Designing an antibody against a GIY-YIG nuclease family protein

The target is a GIY-YIG nuclease family protein from the Bacteroidota/Chlorobiota group. Its binding site spans a strand, parts of two helices and nearby loops, and the binder is an antibody Fv. All structures and binding outcomes here are computed, and none has been tested by experiment.

Target sequence: MFSVYILQSESTGTYYVGQTQDVHKRLLRHNAGGSPSTRAARPWTLKYHKEFTTRSEAVKAERYIKRQKSHQFIQKVIEEGLQIVRGSRHPDAIGT

Starting antibody: VH: QVQLVQSGAELKKPGSSVKVSCKASGYTFTDYDMNWVKQAPGQGLEWIGRILPGNGYAHYNQDFKDKATLTVDKSTNTAYMELSSLRSEDTAVYYCARDRNLRFADWGQGTLVTVSS VL: DIQMTQSPSTLSASVGDRVTITCKASENIGSVLSWYQQKPGKAPKLLIYGASNLHTGVPSRFSGSGSGTDFTLTISSLQPDDFATYYCGQLVSRNPTFGQGTKVEVK

Predicted starting complex, target first:
């Protein structure tokens, strides 16, 4: 299983979007300072996850969320789920 | 408004099987994993497994991998759990529950399965 | 698997009491901890998620705190509707687990 996930910084309120095979291990790594991009804004709270059976799907979901570059979009995903905020199309219609 | 409506109580003999249904409404069925939870009489909550409705892949608690089979019917937004080779220790209330962002926000009303000779 | 241990197993209390229930995880789960209320013959009901966030429609007398491995559910002034069994649970690992429950009963 592969997951897309969203963290929120308890200190800054900023969001971090990632993908992983193990959300639990990844959350602990972020909060232990094992990732430079999230170290300064620790601690982090997990706000969203969605599982997929393939890495490709999880990476596409991650990329889709990151491209929006929008706090409001991330908040809507957290509240309503990824499918509803994407509308009727696949999360990444341009694929490659 | 999210609703999870389960099939009715079942009285079964040892060695038989049972299939419990959970019909979902009020959300996009394929966006969230469907989970099943066992509660034996007077006991706590025990996670059985979950199913990804988009492709039908299921993950099981190791203790239930030979007991439970999870399936979905996307055309009716219904999840199913089949319990095989029923024994008296399978007597319990079984709940379906929707995982919404790492919490069970929505629960079915429960289905009592009683196994007696 | 991550074991969740609640204390106490049973708690006798009166209306108006401040009630505190603890939950300890065998591994660090960050703040990804939920609290559920269950009354006899009914499904569990989500009270708190993310350790401290009230679920929609839950009265403000319920609060949660903690992170890492140690978590607390507090009922600031117990009401008649609050006599029930309470469970903590985590879904962050691949295998969700629950505490064994705390029954809050009439003193």
């Amino acid at each position: 299983m592969f997951s897309v996930y969203i963290l929120q910084s308890e200190s800054t309120g900023t969001y971090y979007v990632g993908q992983t095979q193990d959300v639990h291990k990844r959350l602990l790594r972020h909060n232990a300072g094992g990732s430079p991009s999230t170290r300064a804004a620790r601690p982090w709270t997990l706000k969203y996850h969605k599982e997929f059976t393939t890495r490709s799907e999880a990476v596409k979901a991650e990329r889709y969320i990151k491209r929006q570059k929008s706090h409001q979009f991330i908040q809507k995903v957290i509240e309503e789920g990824l499918q509803i905020v994407r509308g009727s199309r696949h999360p990444d219609a341009i694929g490659t | 408004q999210v609703q999870l409506v389960q099939s009715g109580a079942e009285l079964k003999k040892p060695g038989s099987s049972v299939k419990v249904s959970c019909k979902a409404s009020g959300y996009t069925f394929t966006d969230y994993d469907m989970n099943w939870v066992k509660q034996a009489p007077g006991q706590g909550l025990e996670w059985i497994g979950r199913i990804l409705p988009g492709n039908g892949y299921a993950h099981y608690n190791q203790d239930f991998k030979d007991k439970a089979t999870l399936t979905v019917d996307k055309s009716t937004n219904t999840a199913y759990m089949e319990l095989s080779s029923l024994r008296s220790e399978d007597t319990a209330v079984y709940y379906c529950a929707r995982d919404r962002n790492l919490r069970f926000a929505d629960w079915g009303q429960g289905t009592l399965v009683t196994v007696s000779s | 698997d991550i074991q969740m241990t609640q204390s106490p197993s049973t708690l006798s209390a009166s209306v108006g009491d401040r009630v505190t229930i603890t939950c300890k995880a065998s591994e660090n789960i960050g703040s990804v901890l939920s609290w559920y209320q269950q009354k006899p013959g009914k499904a569990p009901k989500l009270l708190i998620y993310g350790a401290s966030n009230l679920h929609t429609g839950v009265p403000s007398r319920f609060s949660g705190s903690g992170s890492g491995t140690d978590f607390t559910l507090t009922i600031s002034s117990l009401q008649p509707d609050d006599f029930a069994t309470y469970y903590c649970g985590q879904l962050v690992s691949r295998n969700p687990t629950f505490g064994q429950g705390t029954k809050v009963e009439v003193k």

Numbering runs sequentially along each chain. Antibody residues are marked heavy or light, and all others belong to the target. Each variant is made from the reference, the best design so far, and compared with it.

Heavy D99 in CDR-H3 hydrogen-bonds to target H49, and light V92 in CDR-L3 rests against H24. Is heavy D99E with light V92L a predicted upgrade?

No, a downgrade, with no reliable bound structure. Both side chains lengthen, which may spoil a close fit, but either could be responsible. The starting design remains the reference.

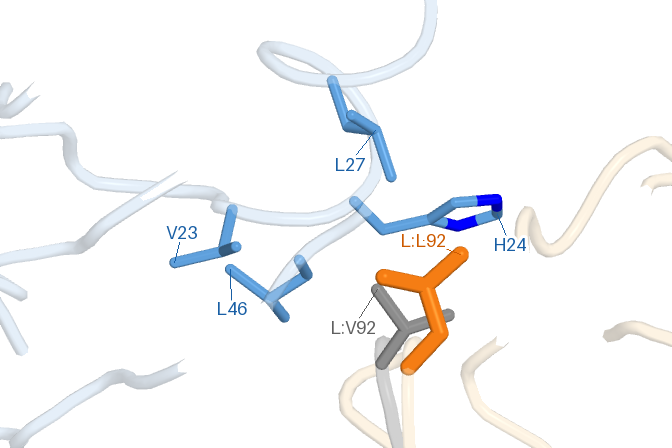
Light V92L near target V23, H24, L27 and L46, with the old side chain gray, the new one orange and target residues blue. Throughout, dashed lines are the polar contacts of just the one model drawn; the text goes by what most predictions agree on, which may be fewer bonds.

Light N95 in CDR-L3 has no lasting contact with the target. Is light N95P expected to be a better, worse or equivalent binder?

A worse binder in the prediction, and its position on the target is uncertain. Proline restricts the backbone, so it may distort a loop whose other residues do make contact.

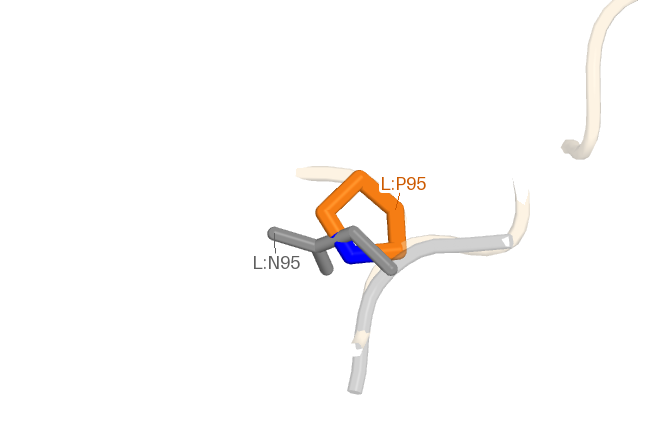
Light N95P, with no target residue close enough to be drawn.

Heavy L52 in CDR-H2 lies against target M1, E51 and F52, while light V32 in CDR-L1 touches L46. How does heavy L52I with light V32I bind compared with the reference?

It is predicted to bind more weakly, and no dependable complex emerges. Both positions stay hydrophobic, which suggests a problem of shape at one or both.

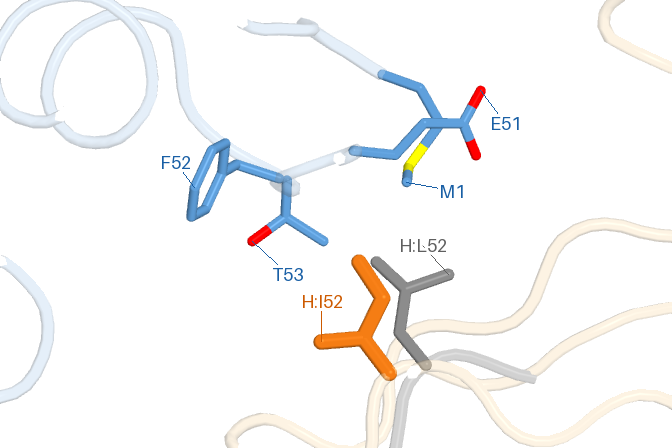
Heavy L52I beside target M1, E51, F52 and T53.

Heavy D31 in CDR-H1 forms a salt bridge and a backbone hydrogen bond with target K50, and touches Q83. Is heavy D31N a predicted upgrade?

Yes, an upgrade, and the new reference. Asparagine gives up the salt bridge, keeps the other contacts and hydrogen-bonds to the backbone of E80. Heavy Y32 also gains a bond to the backbone of E79. A neutral amide, which can donate hydrogen bonds, probably suits this acidic stretch better than another negative charge.

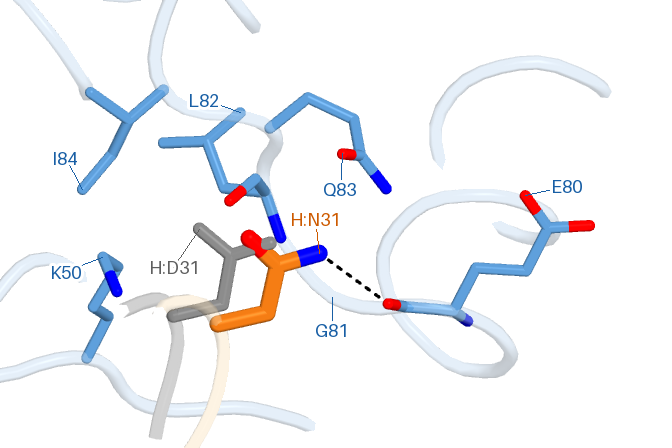
Heavy D31N among target K50, E80, G81 and Q83.

In this reference, heavy L52 contacts target M1 and E51. Is heavy L52I alone expected to bind better, worse or equally well?

Much worse, according to the model, which cannot place it reliably. Isoleucine matches leucine in size but branches nearer the backbone, so shape appears to matter here.

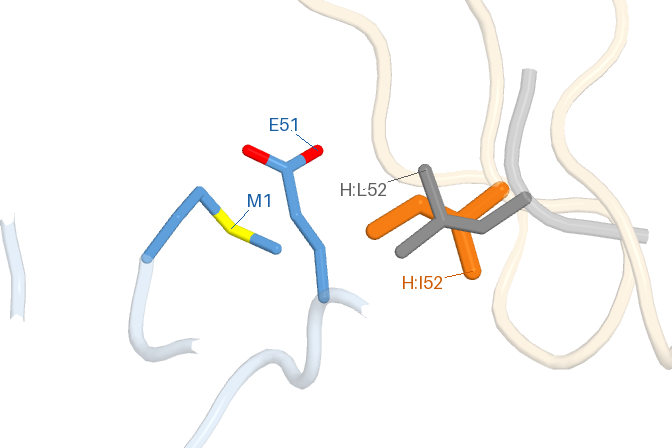
Heavy L52I beside target M1 and E51.

Heavy N101 in CDR-H3 hydrogen-bonds to the backbone of target K47 and I78 and lies against K47 and Y48. Light E27 in CDR-L1 grazes H24. How does heavy N101L with light E27D compare with the reference?

It is predicted to bind far more weakly, with no trustworthy binding arrangement. Leucine cannot make the amide's hydrogen bonds, a plausible cause, though the shorter light-chain acid may contribute.

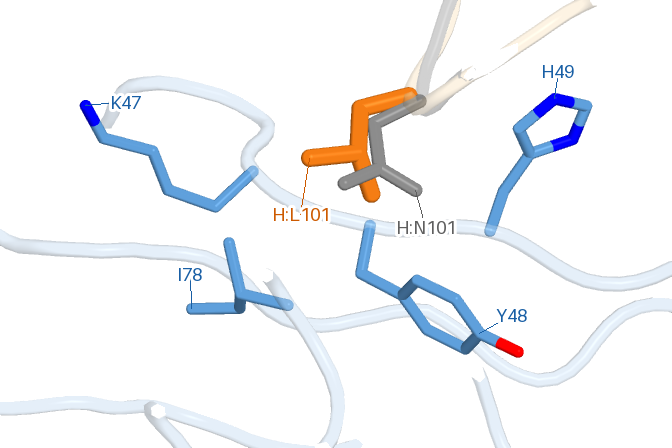
Heavy N101L, laid onto the earlier design's pose, near target K47, Y48, H49 and I78.

Light S31 in CDR-L1 just reaches target E10, and light N53 in CDR-L2 has no consistent partner. Is light S31I with light N53I a predicted upgrade?

No, a large downgrade that leaves the binding mode unresolved. Two polar side chains become greasy, one beside an acid, perhaps without finding a hydrophobic surface to cover.

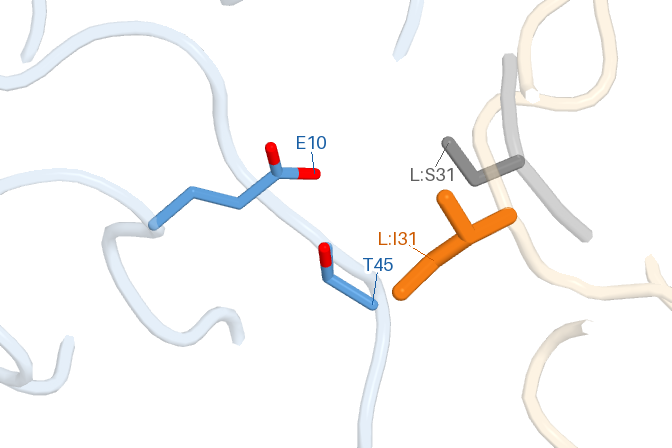
Light S31I near target E10 and T45.

Light G30 in CDR-L1 only brushes target L28, and light S31 does the same at E10. Should light G30I with light S31K be a better, worse or equivalent binder?

A better binder by prediction, and both mutations are kept. Isoleucine packs against the helix residues L27 and L28, while lysine forms a salt bridge with E10. Each seems to match the chemistry opposite it, although their shares of the gain are unknown.

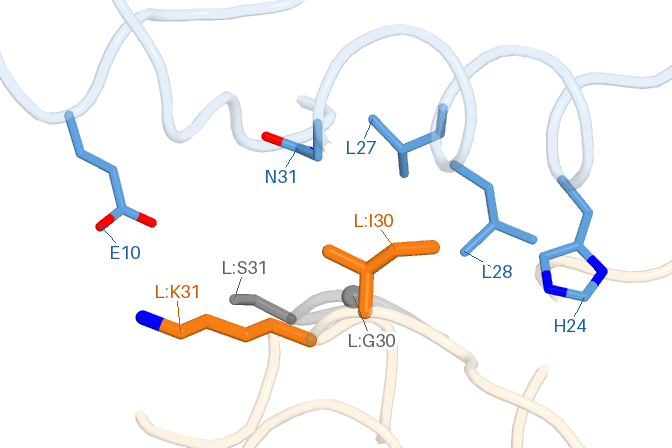
Light G30I and light S31K with target E10, L27 and L28.

Heavy L102 in CDR-H3 sits against target L46 and H49, while light H55 in CDR-L2 makes no sustained contact. How does heavy L102V with light H55K compare with the reference?

It is predicted to bind more tightly and becomes the reference. Valine keeps the same partners, and lysine finds none. Heavy L52 loses its contact with F52, and heavy N55 its hydrogen bond to T53. The contacts do not explain the improvement.

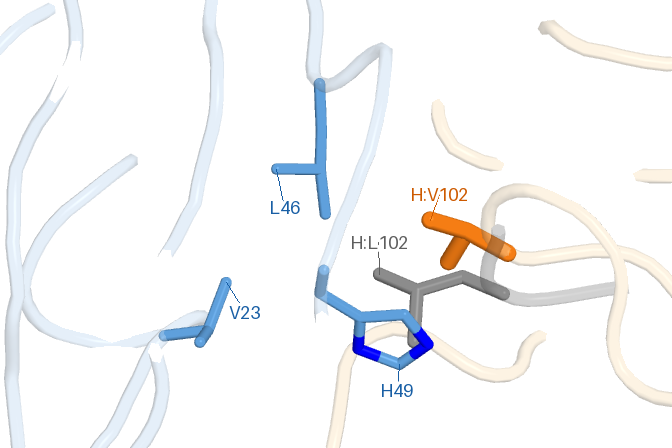
Heavy L102V near target V23, L46 and H49.

Heavy L52 still touches target M1 and E51. Is heavy L52W a predicted upgrade?

No, a downgrade. Tryptophan lies against K50, F52 and I84 instead. New contacts appear, including a salt bridge from heavy D33 to K50, but the hydrogen bonds from heavy T30 to K50 and heavy D99 to H49 disappear. The large ring probably shifts the interface away from its preferred fit.

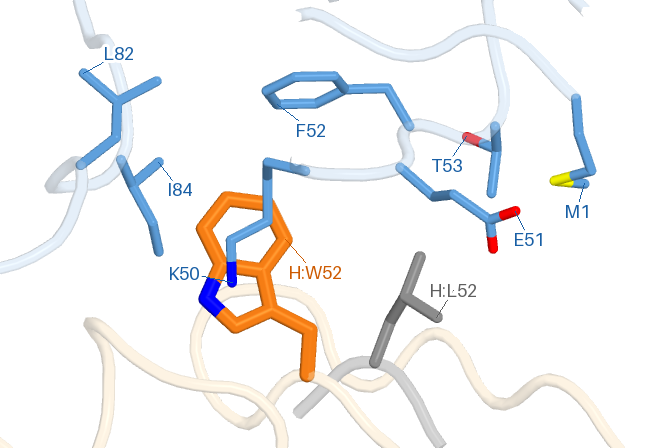
Heavy L52W among target M1, K50, E51, F52 and I84.

Light I29 in CDR-L1 makes only glancing contact with target H24. Is light I29L expected to bind better, worse or equally well?

Better, in the model, so it is carried forward. Leucine itself has no persistent target contact. However, heavy D33 gains a salt bridge with K50, heavy N55 recovers its bond to T53 and heavy D99 packs against H49, while heavy T30 loses its bond to K50. The benefit may be indirect, through how the antibody sits.

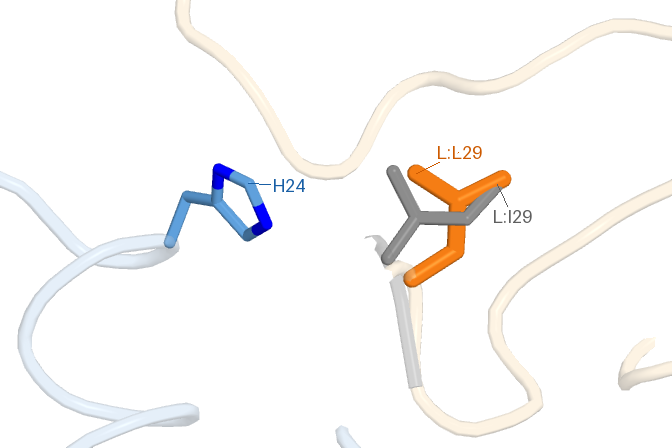
Light I29L near target H24.

Heavy L52 now rests only on target E51. How does heavy L52F compare with the reference?

It is predicted to bind far more weakly. Phenylalanine contacts K50 and I84, and despite some new packing elsewhere, the hydrogen bonds from heavy N55 to T53 and heavy D99 to H49 are lost. As with tryptophan, a ring seems to disturb the surrounding fit.

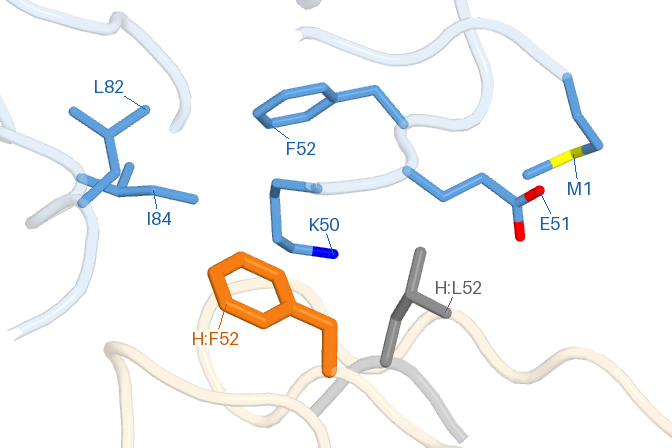
Heavy L52F among target K50, E51, F52 and I84.

Heavy V102 packs against target L46, Y48 and H49, and light I30 against target L27, L28 and N31. Is heavy V102E with light I30L a predicted upgrade?

No, a steep downgrade, without a credible complex. Burying a charge against a largely nonpolar patch is a likely cost, but the altered branching at light position 30 could also matter.

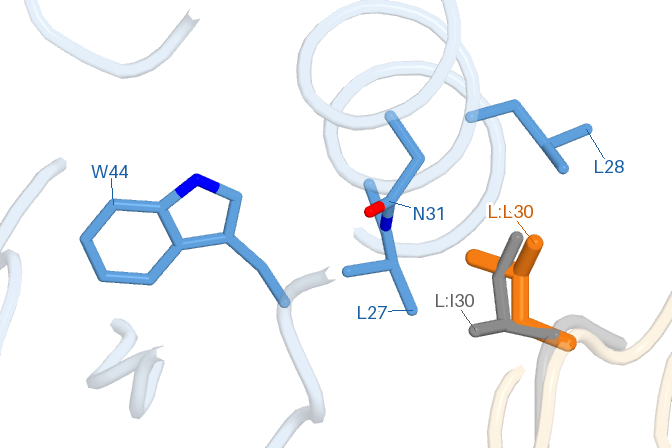
Light I30L beside target L27, L28, N31 and W44.

Light R94 in CDR-L3 touches target M1 and forms a salt bridge with E51. Should light R94N be a better, worse or equivalent binder?

The prediction is roughly equivalent, so the reference stands. Asparagine keeps the M1 contact without the salt bridge. Heavy L52 regains F52, and heavy Y57 leaves M1. The bridge appears dispensable, perhaps because heavy R50 can also pair with E51.

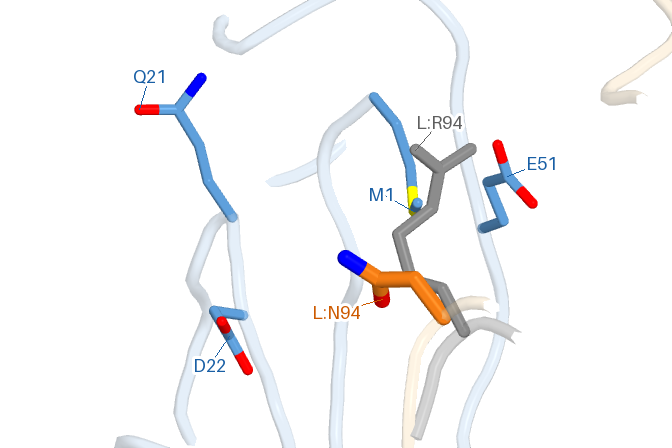
Light R94N near target M1, Q21, D22 and E51.

Heavy N31 hydrogen-bonds to the backbone of target E80 and touches G81 and Q83. Heavy R100 in CDR-H3 holds E79 by a salt bridge and a hydrogen bond to its backbone. How does heavy N31G with heavy R100A compare with the reference?

It is predicted to bind much more weakly. Glycine makes a backbone hydrogen bond to Y48 and heavy T28 reaches Q83, but alanine has no stable partner. Losing both side chains probably loosens the hold on the acidic helix end.

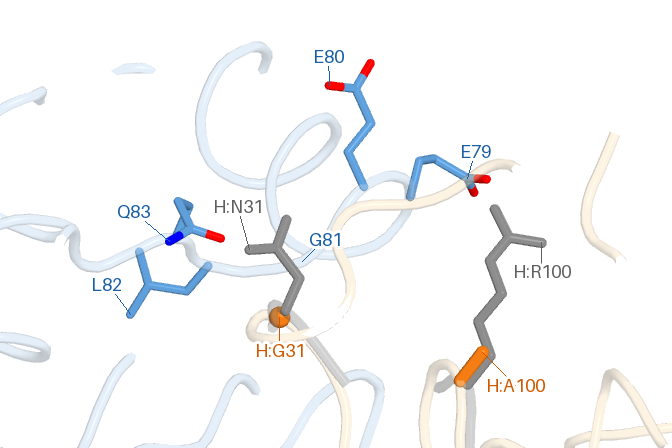
Heavy N31G and heavy R100A near target E79, E80, G81 and Q83.

In the reference, heavy R100 still engages both the side chain and the backbone of target E79. Is heavy R100G alone a predicted upgrade?

No, a large downgrade, and the model settles on no reliable placement. Glycine may make the loop more flexible, but both this and the alanine variant lack the arginine, pointing to its hold on E79 as an anchor.

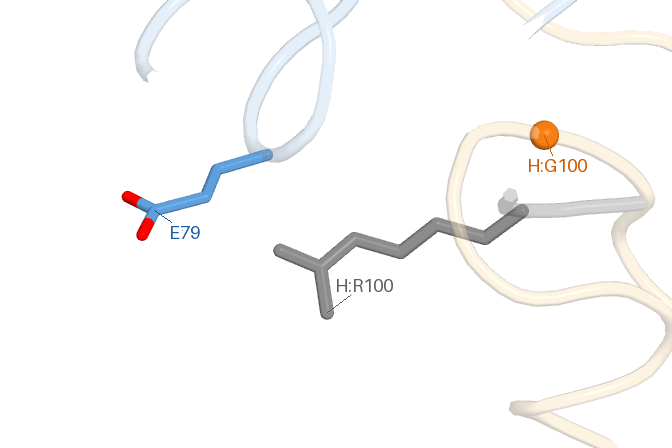
Heavy R100G beside target E79.

Heavy L52 contacts target E51, while light N28 in CDR-L1 makes a backbone hydrogen bond to H24 and touches L28. Is heavy L52Y with light N28R expected to bind better, worse or equally well?

Far worse in the prediction, with no convincing bound structure. Tyrosine fits the pattern of poorly tolerated rings at heavy position 52, though the long arginine may do harm too.

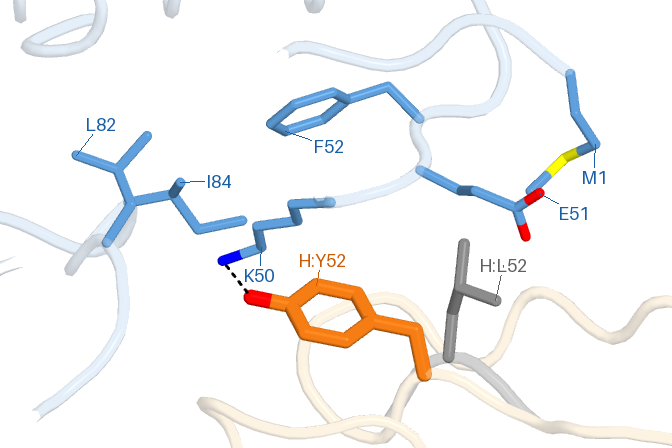
Heavy L52Y among target K50, E51, F52 and I84.

Heavy Y32 in CDR-H1 hydrogen-bonds to the backbone of target E79, E80 and G81 and lies against the latter two. How does heavy Y32L compare with the reference?

It is predicted to bind about as well, and the reference is retained. Leucine keeps the packing but not the hydrogen bonds, and the links from heavy D33 to K50 and heavy N55 to T53 also go. New packing on E79, L82 and I84 may compensate, as may relief of the repulsion between heavy D33 and E51.

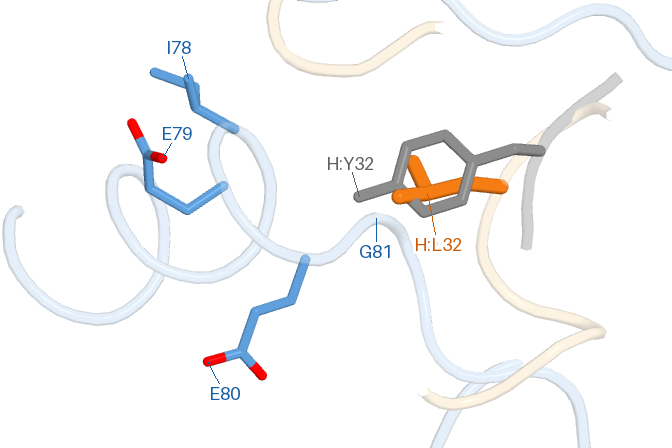
Heavy Y32L near target I78, E79, E80 and G81.

The best design carries heavy D31N and L102V with light I29L, G30I, S31K and H55K. It is predicted to bind far better than the start, and its interface is modeled with confidence.

Final antibody: VH: QVQLVQSGAELKKPGSSVKVSCKASGYTFTNYDMNWVKQAPGQGLEWIGRILPGNGYAHYNQDFKDKATLTVDKSTNTAYMELSSLRSEDTAVYYCARDRNVRFADWGQGTLVTVSS VL: DIQMTQSPSTLSASVGDRVTITCKASENLIKVLSWYQQKPGKAPKLLIYGASNLKTGVPSRFSGSGSGTDFTLTISSLQPDDFATYYCGQLVSRNPTFGQGTKVEVK

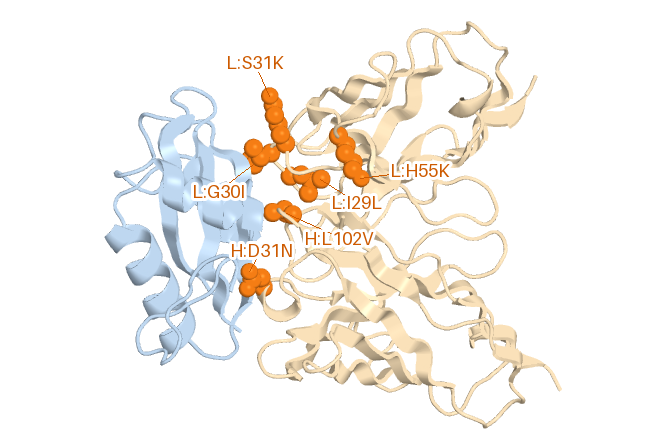
The whole final complex, with the target pale blue, the binder pale orange and side chains that differ from the start as orange spheres.

Around target I78 to G81, the predictions favor hydrogen-bond donors and a positive charge: arginine at heavy 100, asparagine rather than aspartate at heavy 31 and, less certainly, asparagine at heavy 101. Along the target strand they favor a compact hydrophobic residue at heavy 102, aspartate at heavy 99 facing H49, and leucine at heavy 52 beside E51. On the light chain, isoleucine at 30 against target L27 and L28 works together with lysine at 31 opposite E10, and leucine at 29 seems to help indirectly.

Heavy 32 tolerates leucine and light 94 tolerates asparagine, so not every polar contact appears essential. The predictions argue against isoleucine or aromatic rings at heavy 52, removing the arginine at heavy 100, and proline at light 95. Judging only from paired mutations, they also discourage an acid at heavy 102 and hydrophobic replacements at heavy 101 or light 31.